User: What is the target, and where does the binder sit on it?

Model: The target is a CatB-related O-acetyltransferase from Pseudomonadota, possibly a single domain of the protein. The binder, a nanobody, sits on helices and loops near the target's C-terminus, where acidic side chains lie beside hydrophobic ones. All structures and outcomes here come from computational prediction, with no binding measurements behind them.

User: The target sequence is MSLFKKKTDNRLKGVTKIGAGNPNISLGSYSYMGKLSLYCWKDGYSLSIGRYCSLATELTVILGGEHDIDWVSTYPFISNWNMKHIEHKNTPKCRGNIVIEDDVWIGHGVTLLSGTTIGTGSVIGANTVIRGNIPPYSIVCGNPAKIIRKRFDEQLCKKLLESKWWMMDKDELSPFVEFMDQPLLFLERLSQK

The starting nanobody is QVQLQESGGGLVQAGGSLRLSCAASGNTSEIYFMGWYRQAPGKEREFVAGIVRGETNYADSVKGRFTISRDNAKNTVYLQMNSLKPEDTAVYYCAAKYLTELEYYWGQGTQVTVSS

Backbone model:
């Protein structure tokens, strides 16, 4: 039997796309979100969000618009003044796709900049402005964003990552939900048999 | 990868019992989930019962009437269906899933018909 592809995802109704680009956006199973403004000026970029994510509202995602700060000016003279006789060298850029992995909690008002990856199990505090690679199980706050700590010690984070529990659907995970407040017991139950 | 073969379906009177079997063959070593789903005419496929790492789970509509079990030596999962109702009439599908994959592997299905 072939699997059905996802239909139009009603959970994305709160996404407002801004700019001339047509970015791809995906939201993994069981994830939810509020309102999100997605800025993108060129085709070929994406925002992907994994499974079991809790995204608050008033989020901002910026896929592009990066001006060169190492040139004489940050103003894009060639494109704004329509100087077609000059080879296009100073066009605002995108630093890459944005990837939110699994079981991520993103607080209210967070801004995600291009090229950001947020690792599984991480927590992003309200009004954080974030760029770069955030390791799994990190707690991150601020502008500039800083990793405040890990949620758990290194061994527990590793075991949770290896468990891949977020790959389970509701019908599979339900017997284990009662252990979610006890990570070691949860892992012990998943490893039986 | 894994191949699943269901058996045990048939016609039964309301209040009766049936036992479905699902034999797994091929690559069975990393399967973490096996279970049963059913699809009645004009309805979507729905969860019936499953086993994950030895833990069982049931849909509310079958709790207390159906029992899922596994024989590891035979790589076979069973669904004992008691106190059958006409509402249980459906094609029953065996399903298996590897932890590293999101997609289910399905058997071909076996018809269960409960007459009133």

How do they meet?

Model: Numbering runs sequentially along each chain, without an antibody scheme. The nanobody's CDR1 touches target Met168 and Glu172, while CDR2 lies against Pro175, Phe176 and Leu190. CDR3 reaches the target's Arg51, Lys164, Met167, Asp169 and Glu172, and framework Phe47 rests on target Asp171. Each round is compared with the parent sequence, the best design up to that point.

User: The first edit is R53S, in CDR2. Arg53 lies against target Leu190 and hydrogen-bonds to its backbone. What happens?

Model: The edit is predicted to strengthen binding, and it enters the parent sequence. Ser53 keeps the backbone bond and rests against target Gln192, while framework Tyr37 gains a hydrogen bond to target Asp171. A small polar residue may make the same bond without having to immobilize a long, flexible side chain.

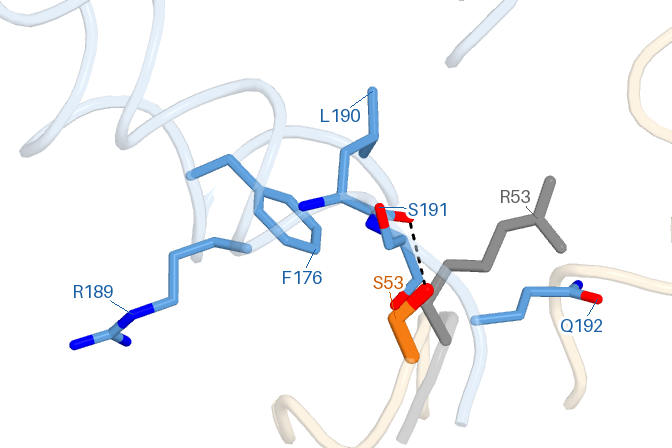
R53S beside target Leu190 and Gln192, with the old side chain gray, the new one orange and target residues blue. Each close-up shows one of several predicted models, with close polar atoms joined by dashes; the text counts only contacts that most of the models share.

User: In CDR3, Leu102 sits against target Arg51 and Met167. What does L102V do?

Model: It is computed to be strongly unfavorable, so Leu102 stays. Val102 only grazes the target's Arg51, Met167 and Asp169. Valine is still hydrophobic, but being a carbon shorter, it probably cannot reach the surface that leucine covers.

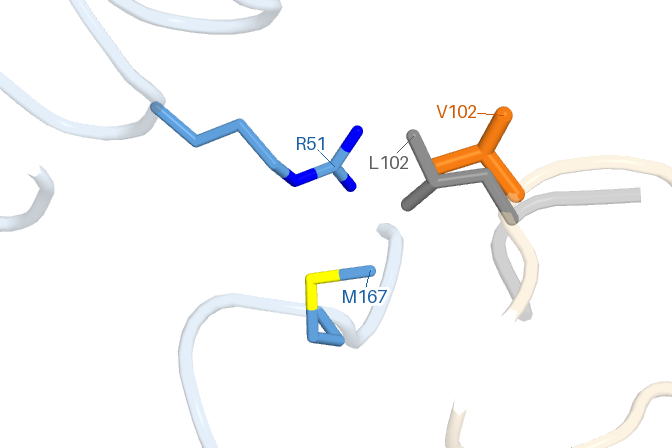
L102V with target Arg51 and Met167.

User: Tyr104, also in CDR3, hydrogen-bonds to target Asp169 and Glu172 and leans on the latter. How does Y104K fare?

Model: Predicted binding is about the same, and the parent sequence keeps tyrosine. Lys104 forms salt bridges with both acids, and binder Ser53 picks up contact with target Leu190. The charge pairing may just offset the loss of the ring and its hydrogen bonds.

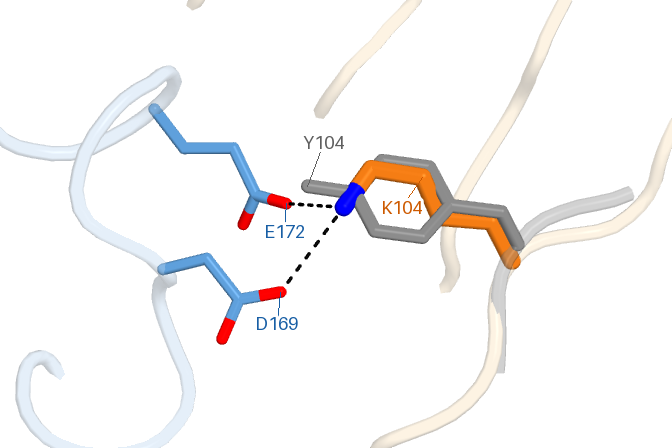
Y104K with target Asp169 and Glu172.

User: What about E55M in CDR2? Glu55 lies on target Pro175 and Phe176 and forms a salt bridge with Arg189.

Model: The edit is computed to be neutral and is not kept. Met55 gives up the salt bridge, holds on to Pro175 and Phe176, and extends to target Phe179. This looks like an even trade of an ionic contact for a hydrophobic one.

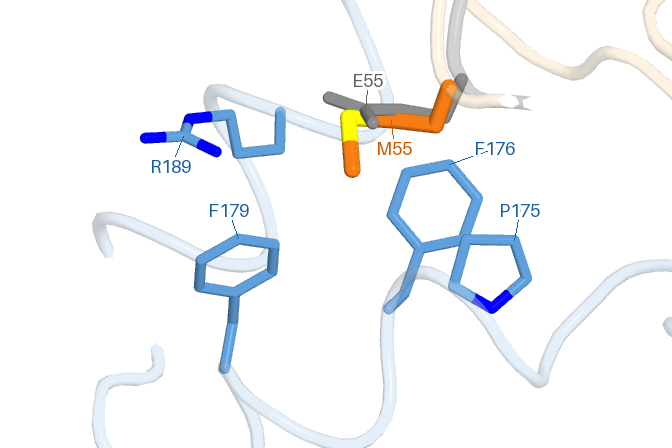
E55M among target Pro175, Phe176, Phe179 and Arg189.

User: Suppose E55M and Y104K come together, replacing the glutamate by target Pro175, Phe176 and Arg189 and the tyrosine by Asp169 and Glu172.

Model: Together they are predicted to strengthen binding, and both join the parent sequence. Met55 again covers the target's Pro175, Phe176 and Phe179, and Lys104 pairs with both acids. These are the contacts each makes alone, so they do not explain why the combination helps. The gain belongs to the pair.

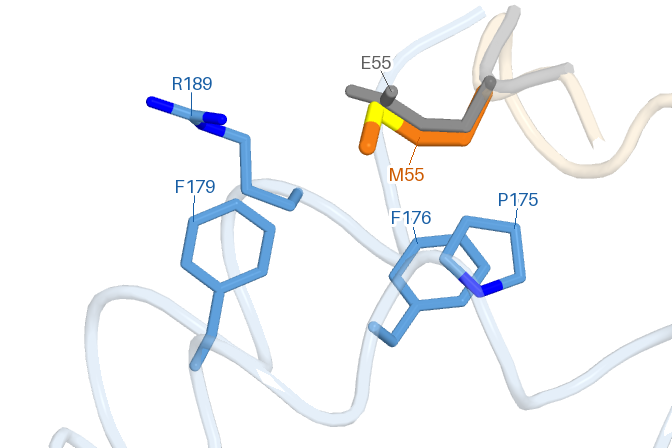
E55M from the paired edits, with target Pro175, Phe176, Phe179 and Arg189.

User: Val52 in CDR2 nestles against target Glu172 and Phe176. What comes of V52Y?

Model: Binding is predicted to weaken sharply, and valine remains. Tyr52 still meets Phe176, but leaves Glu172 and reaches toward target Met168 and Leu190. The ring is probably too large for the space valine occupies.

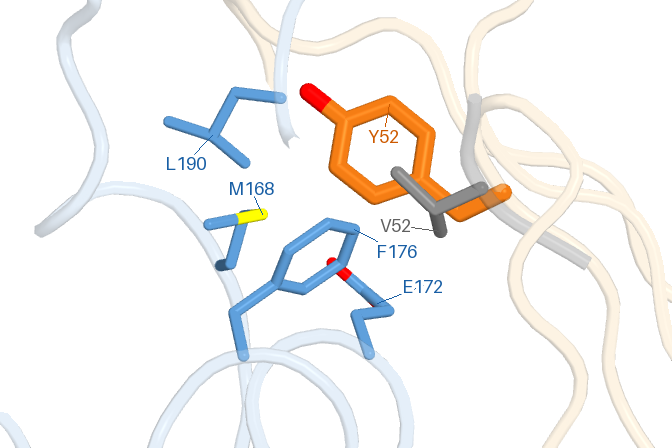
V52Y amid target Met168, Glu172, Phe176 and Leu190.

User: Met55 now covers target Pro175, Phe176 and Phe179. And with M55W?

Model: There is little predicted change, so methionine stays. Trp55 keeps Phe176 but trades the other contacts for target Arg189 and Gln192, hydrogen-bonding to Gln192 and to the backbone of Arg189. This position seems to have room for quite different side chains, each finding its own partners.

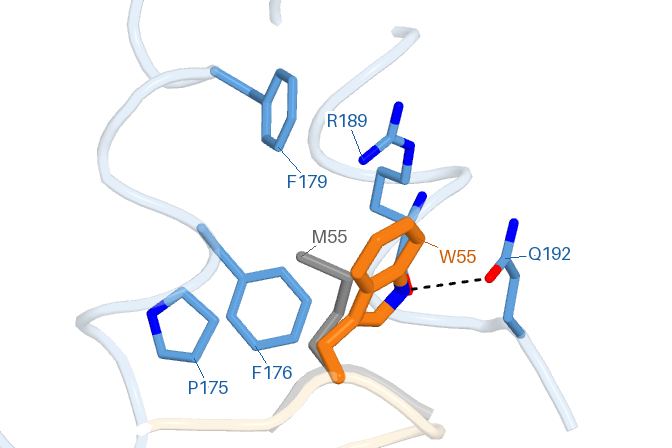
M55W with target Pro175, Phe176, Phe179, Arg189 and Gln192.

User: Ser53 hydrogen-bonds to the backbone of target Leu190 and Gln192 and touches Gln192. How does S53D compare?

Model: It is computed to be highly unfavorable and is dropped. Asp53 still touches Gln192, but both backbone bonds vanish, and a new contact between binder Tyr37 and target Asp171 does not compensate. Unlike serine's hydroxyl, a carboxylate cannot donate a hydrogen bond, and it may be repelled by backbone carbonyls here.

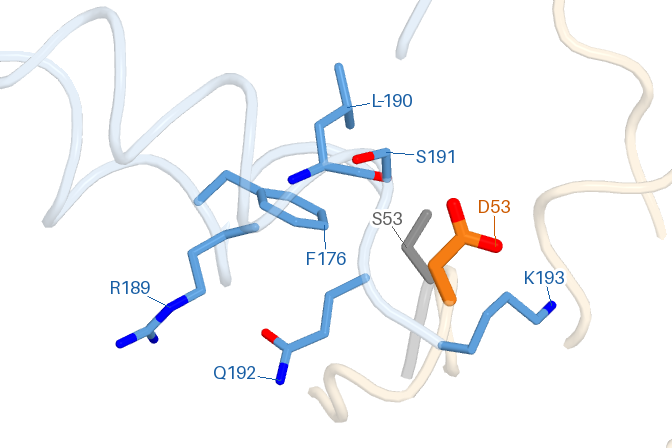
S53D near target Arg189, Leu190, Gln192 and Lys193.

User: Take E101H with L102N in CDR3. Glu101 only brushes target Met167, while Leu102 rests on Arg51 and Met167.

Model: The pair is predicted to weaken binding, and neither edit is kept. His101 is as peripheral as the glutamate, Asn102 just skims the target's Arg51, Met167 and Asp169, and binder Met55 loses target Phe179. Losing leucine's hydrophobic contact is a plausible cause, though the two edits cannot be separated here.

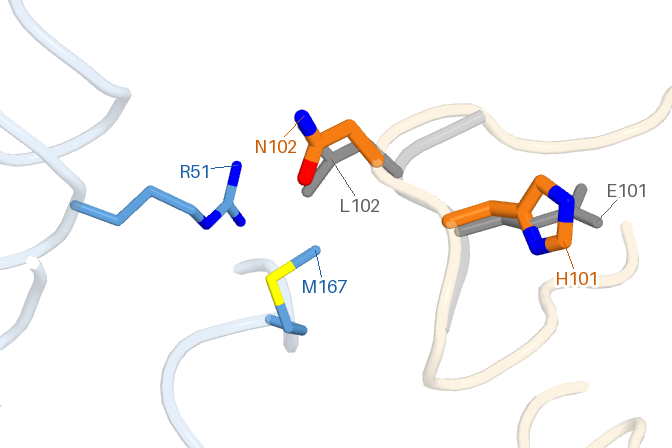
L102N and E101H with target Arg51 and Met167.

User: What if S53L replaces the serine that bonds to the backbone of target Leu190 and Gln192?

Model: The computed effect is unfavorable, so serine stays. Leu53 lies against target Phe176 and Leu190 without either hydrogen bond. Binder Met55 also loses target Phe179, and binder Leu99 loses target Lys164. The added hydrophobic contact apparently cannot replace the polar anchoring, and the bulk may shift the nanobody.

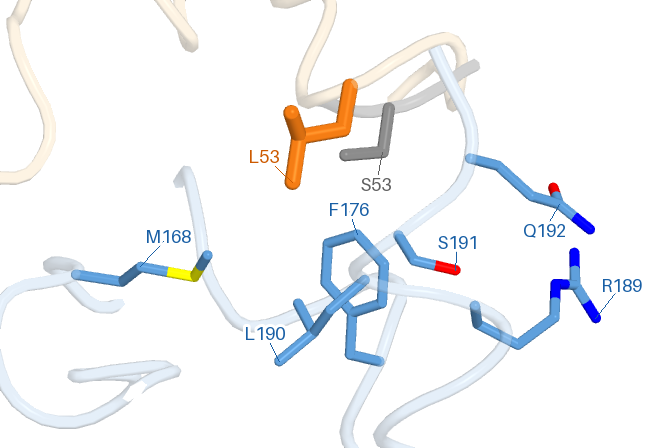
S53L with target Phe176, Leu190 and Gln192.

User: How about S53R plus L102V? That changes the serine bonded to target Leu190 and Gln192 and the leucine on Arg51 and Met167.

Model: Weaker binding is predicted, leaving the parent sequence as it is. Arg53 touches target Phe176 and Leu190 and bonds to the Leu190 backbone, but loses Gln192. Val102 again makes only glancing contact. Each residue does worse than its counterpart in an earlier round, so both may contribute.

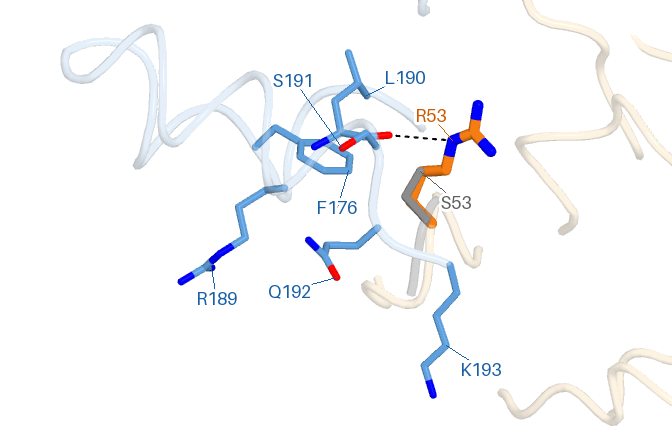
S53R from the paired edits, near target Phe176, Leu190 and Gln192.

User: Over in CDR1, Tyr32 rests on target Met168. What is the effect of Y32L?

Model: It is computed to be favorable, and Leu32 goes into the parent sequence. Leucine touches the same methionine, while binder Lys97 loses its salt bridge to target Asp169. The contacts do not explain the gain, though a compact aliphatic side chain may fit Met168 more comfortably.

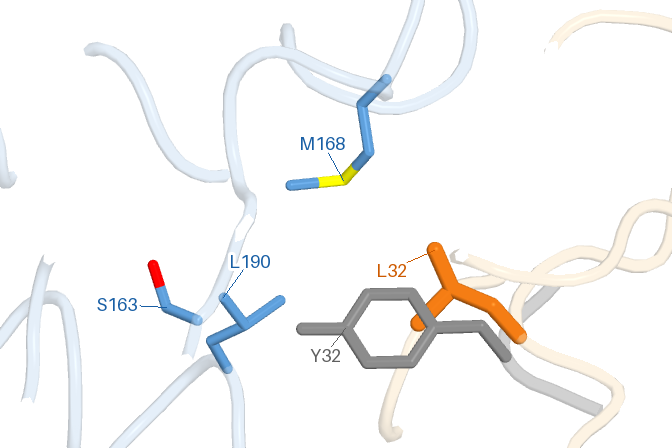
Y32L with target Ser163, Met168 and Leu190.

User: Val52 still sits against target Glu172 and Phe176. What does V52I give?

Model: It is predicted to weaken binding and is set aside. Ile52 keeps both contacts, but neighboring Ser53 no longer lies against target Leu190. Taken with the tyrosine result, this suggests a snug space where even one extra carbon disturbs the loop.

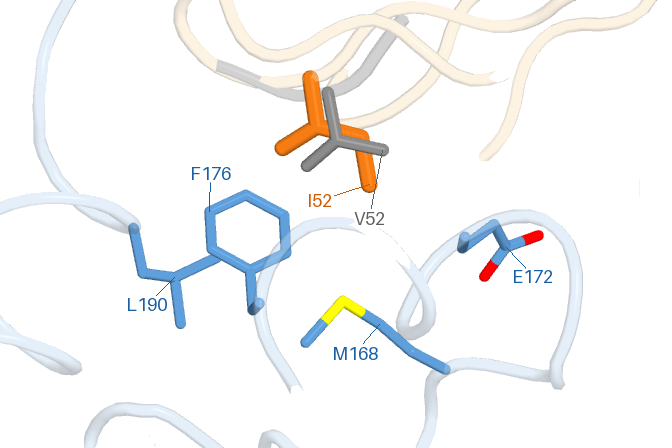
V52I amid target Met168, Glu172, Phe176 and Leu190.

User: Consider S53Y with N57W, both in CDR2. Ser53 touches and bonds to target Leu190 and Gln192, and Asn57 touches Pro175 and bonds to the Asp171 backbone.

Model: This combination is computed to be very unfavorable, and both edits are discarded. Tyr53 lies on target Phe176 and Leu190, and Trp57 on Ser174 and Pro175. Neither retains a backbone hydrogen bond, and binder Leu99 loses target Lys164. Swapping polar anchors for bulky rings is the likely cost, but each edit's share is unknown.

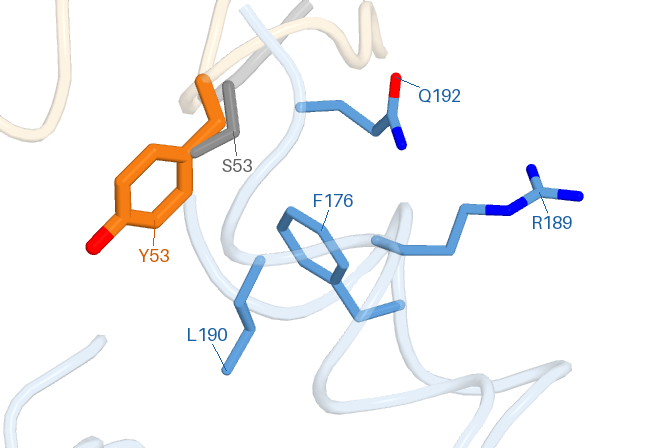
S53Y from the paired edits, with target Phe176, Leu190 and Gln192.

User: Phe33 in CDR1 lies against target Glu172. How does F33Y turn out?

Model: The edit is predicted to weaken binding, so phenylalanine is retained. Tyr33 touches the same glutamate, and binder Lys97 regains its salt bridge with target Asp169. The contacts leave the loss unexplained, although the added hydroxyl may be crowded or lack a partner.

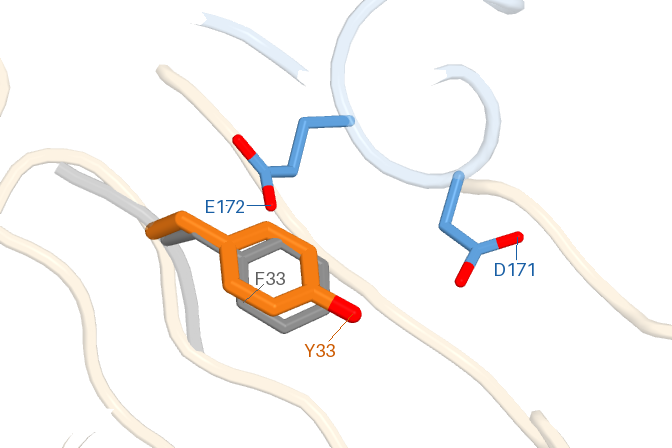
F33Y beside target Asp171 and Glu172.

User: And F33S, for that same ring on target Glu172?

Model: A large weakening of binding is predicted, and Phe33 stays. Ser33 touches Glu172 and hydrogen-bonds to it, but binder Lys104 loses its salt bridge to that residue. The phenyl ring may fill space and hold the glutamate in place in a way one hydrogen bond cannot.

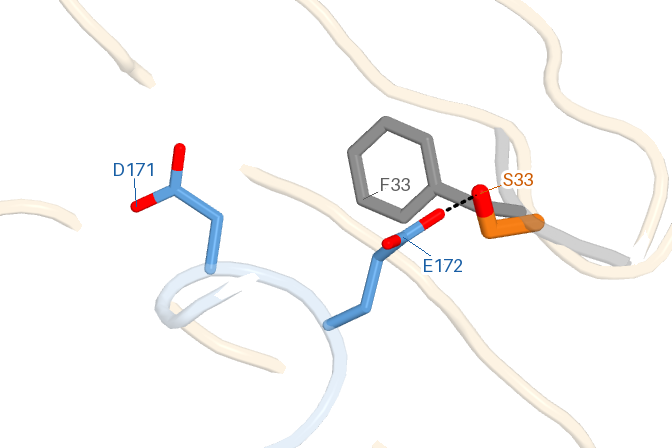
F33S beside target Asp171 and Glu172.

User: What does L102Y do to the leucine resting on target Arg51 and Met167?

Model: It is computed to be unfavorable and is not adopted. Tyr102 keeps both contacts, and binder Lys97 regains its salt bridge with target Asp169, so no missing contact accounts for the result. Since valine also does worse, leucine's particular length and shape probably matter.

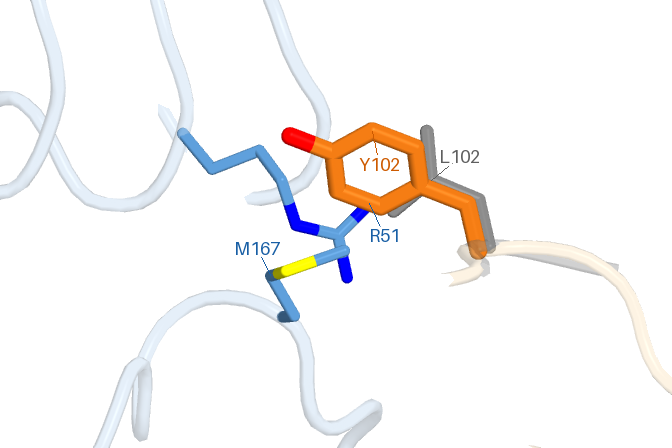
L102Y with target Arg51 and Met167.

User: Which design is best overall?

Model: The one carrying Y32L, R53S, E55M and Y104K. It is predicted to bind much more strongly than the starting nanobody, and its interface is modelled with confidence.

Its sequence is QVQLQESGGGLVQAGGSLRLSCAASGNTSEILFMGWYRQAPGKEREFVAGIVSGMTNYADSVKGRFTISRDNAKNTVYLQMNSLKPEDTAVYYCAAKYLTELEKYWGQGTQVTVSS

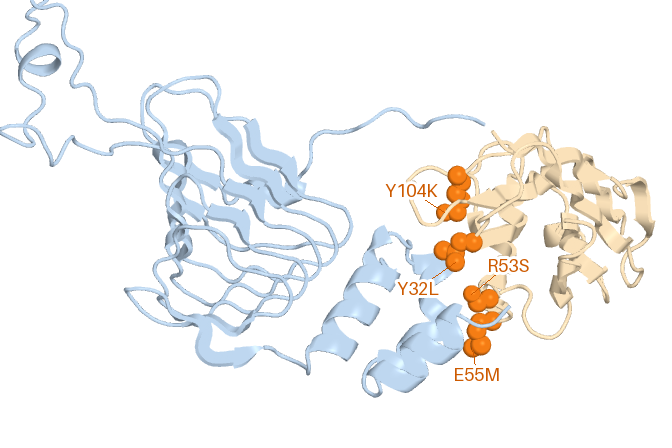
The final complex, with the target pale blue, the binder pale orange and side chains that differ from the start as orange spheres.

User: So what does this target want from a binder?

Model: The predictions favor close-fitting side chains around the target's acidic patch. Target Glu172 is central, meeting binder Phe33, Val52, Lys97 and Lys104, and Lys104 also pairs with Asp169. Target Asp171 meets binder Tyr37, Phe47 and Asn57. Lysine at binder position 104 is favored in combination with methionine at 55, which covers the target's Pro175, Phe176 and Phe179, although tryptophan does about as well there.

Elsewhere on the binder, the predictions favor leucine at 32 against target Met168, leucine at 102 against Arg51 and Met167, a plain phenyl ring at 33 and nothing larger than valine at 52. Position 53 does best with a small, neutral serine bonding to the backbone of target Leu190 and Gln192.

The predictions argue against charge or bulk at 53, shortening or enlarging Leu102, and shrinking Phe33 or adding a hydroxyl to it. A new hydrogen bond or salt bridge is not enough to improve predicted binding when the fit around it suffers.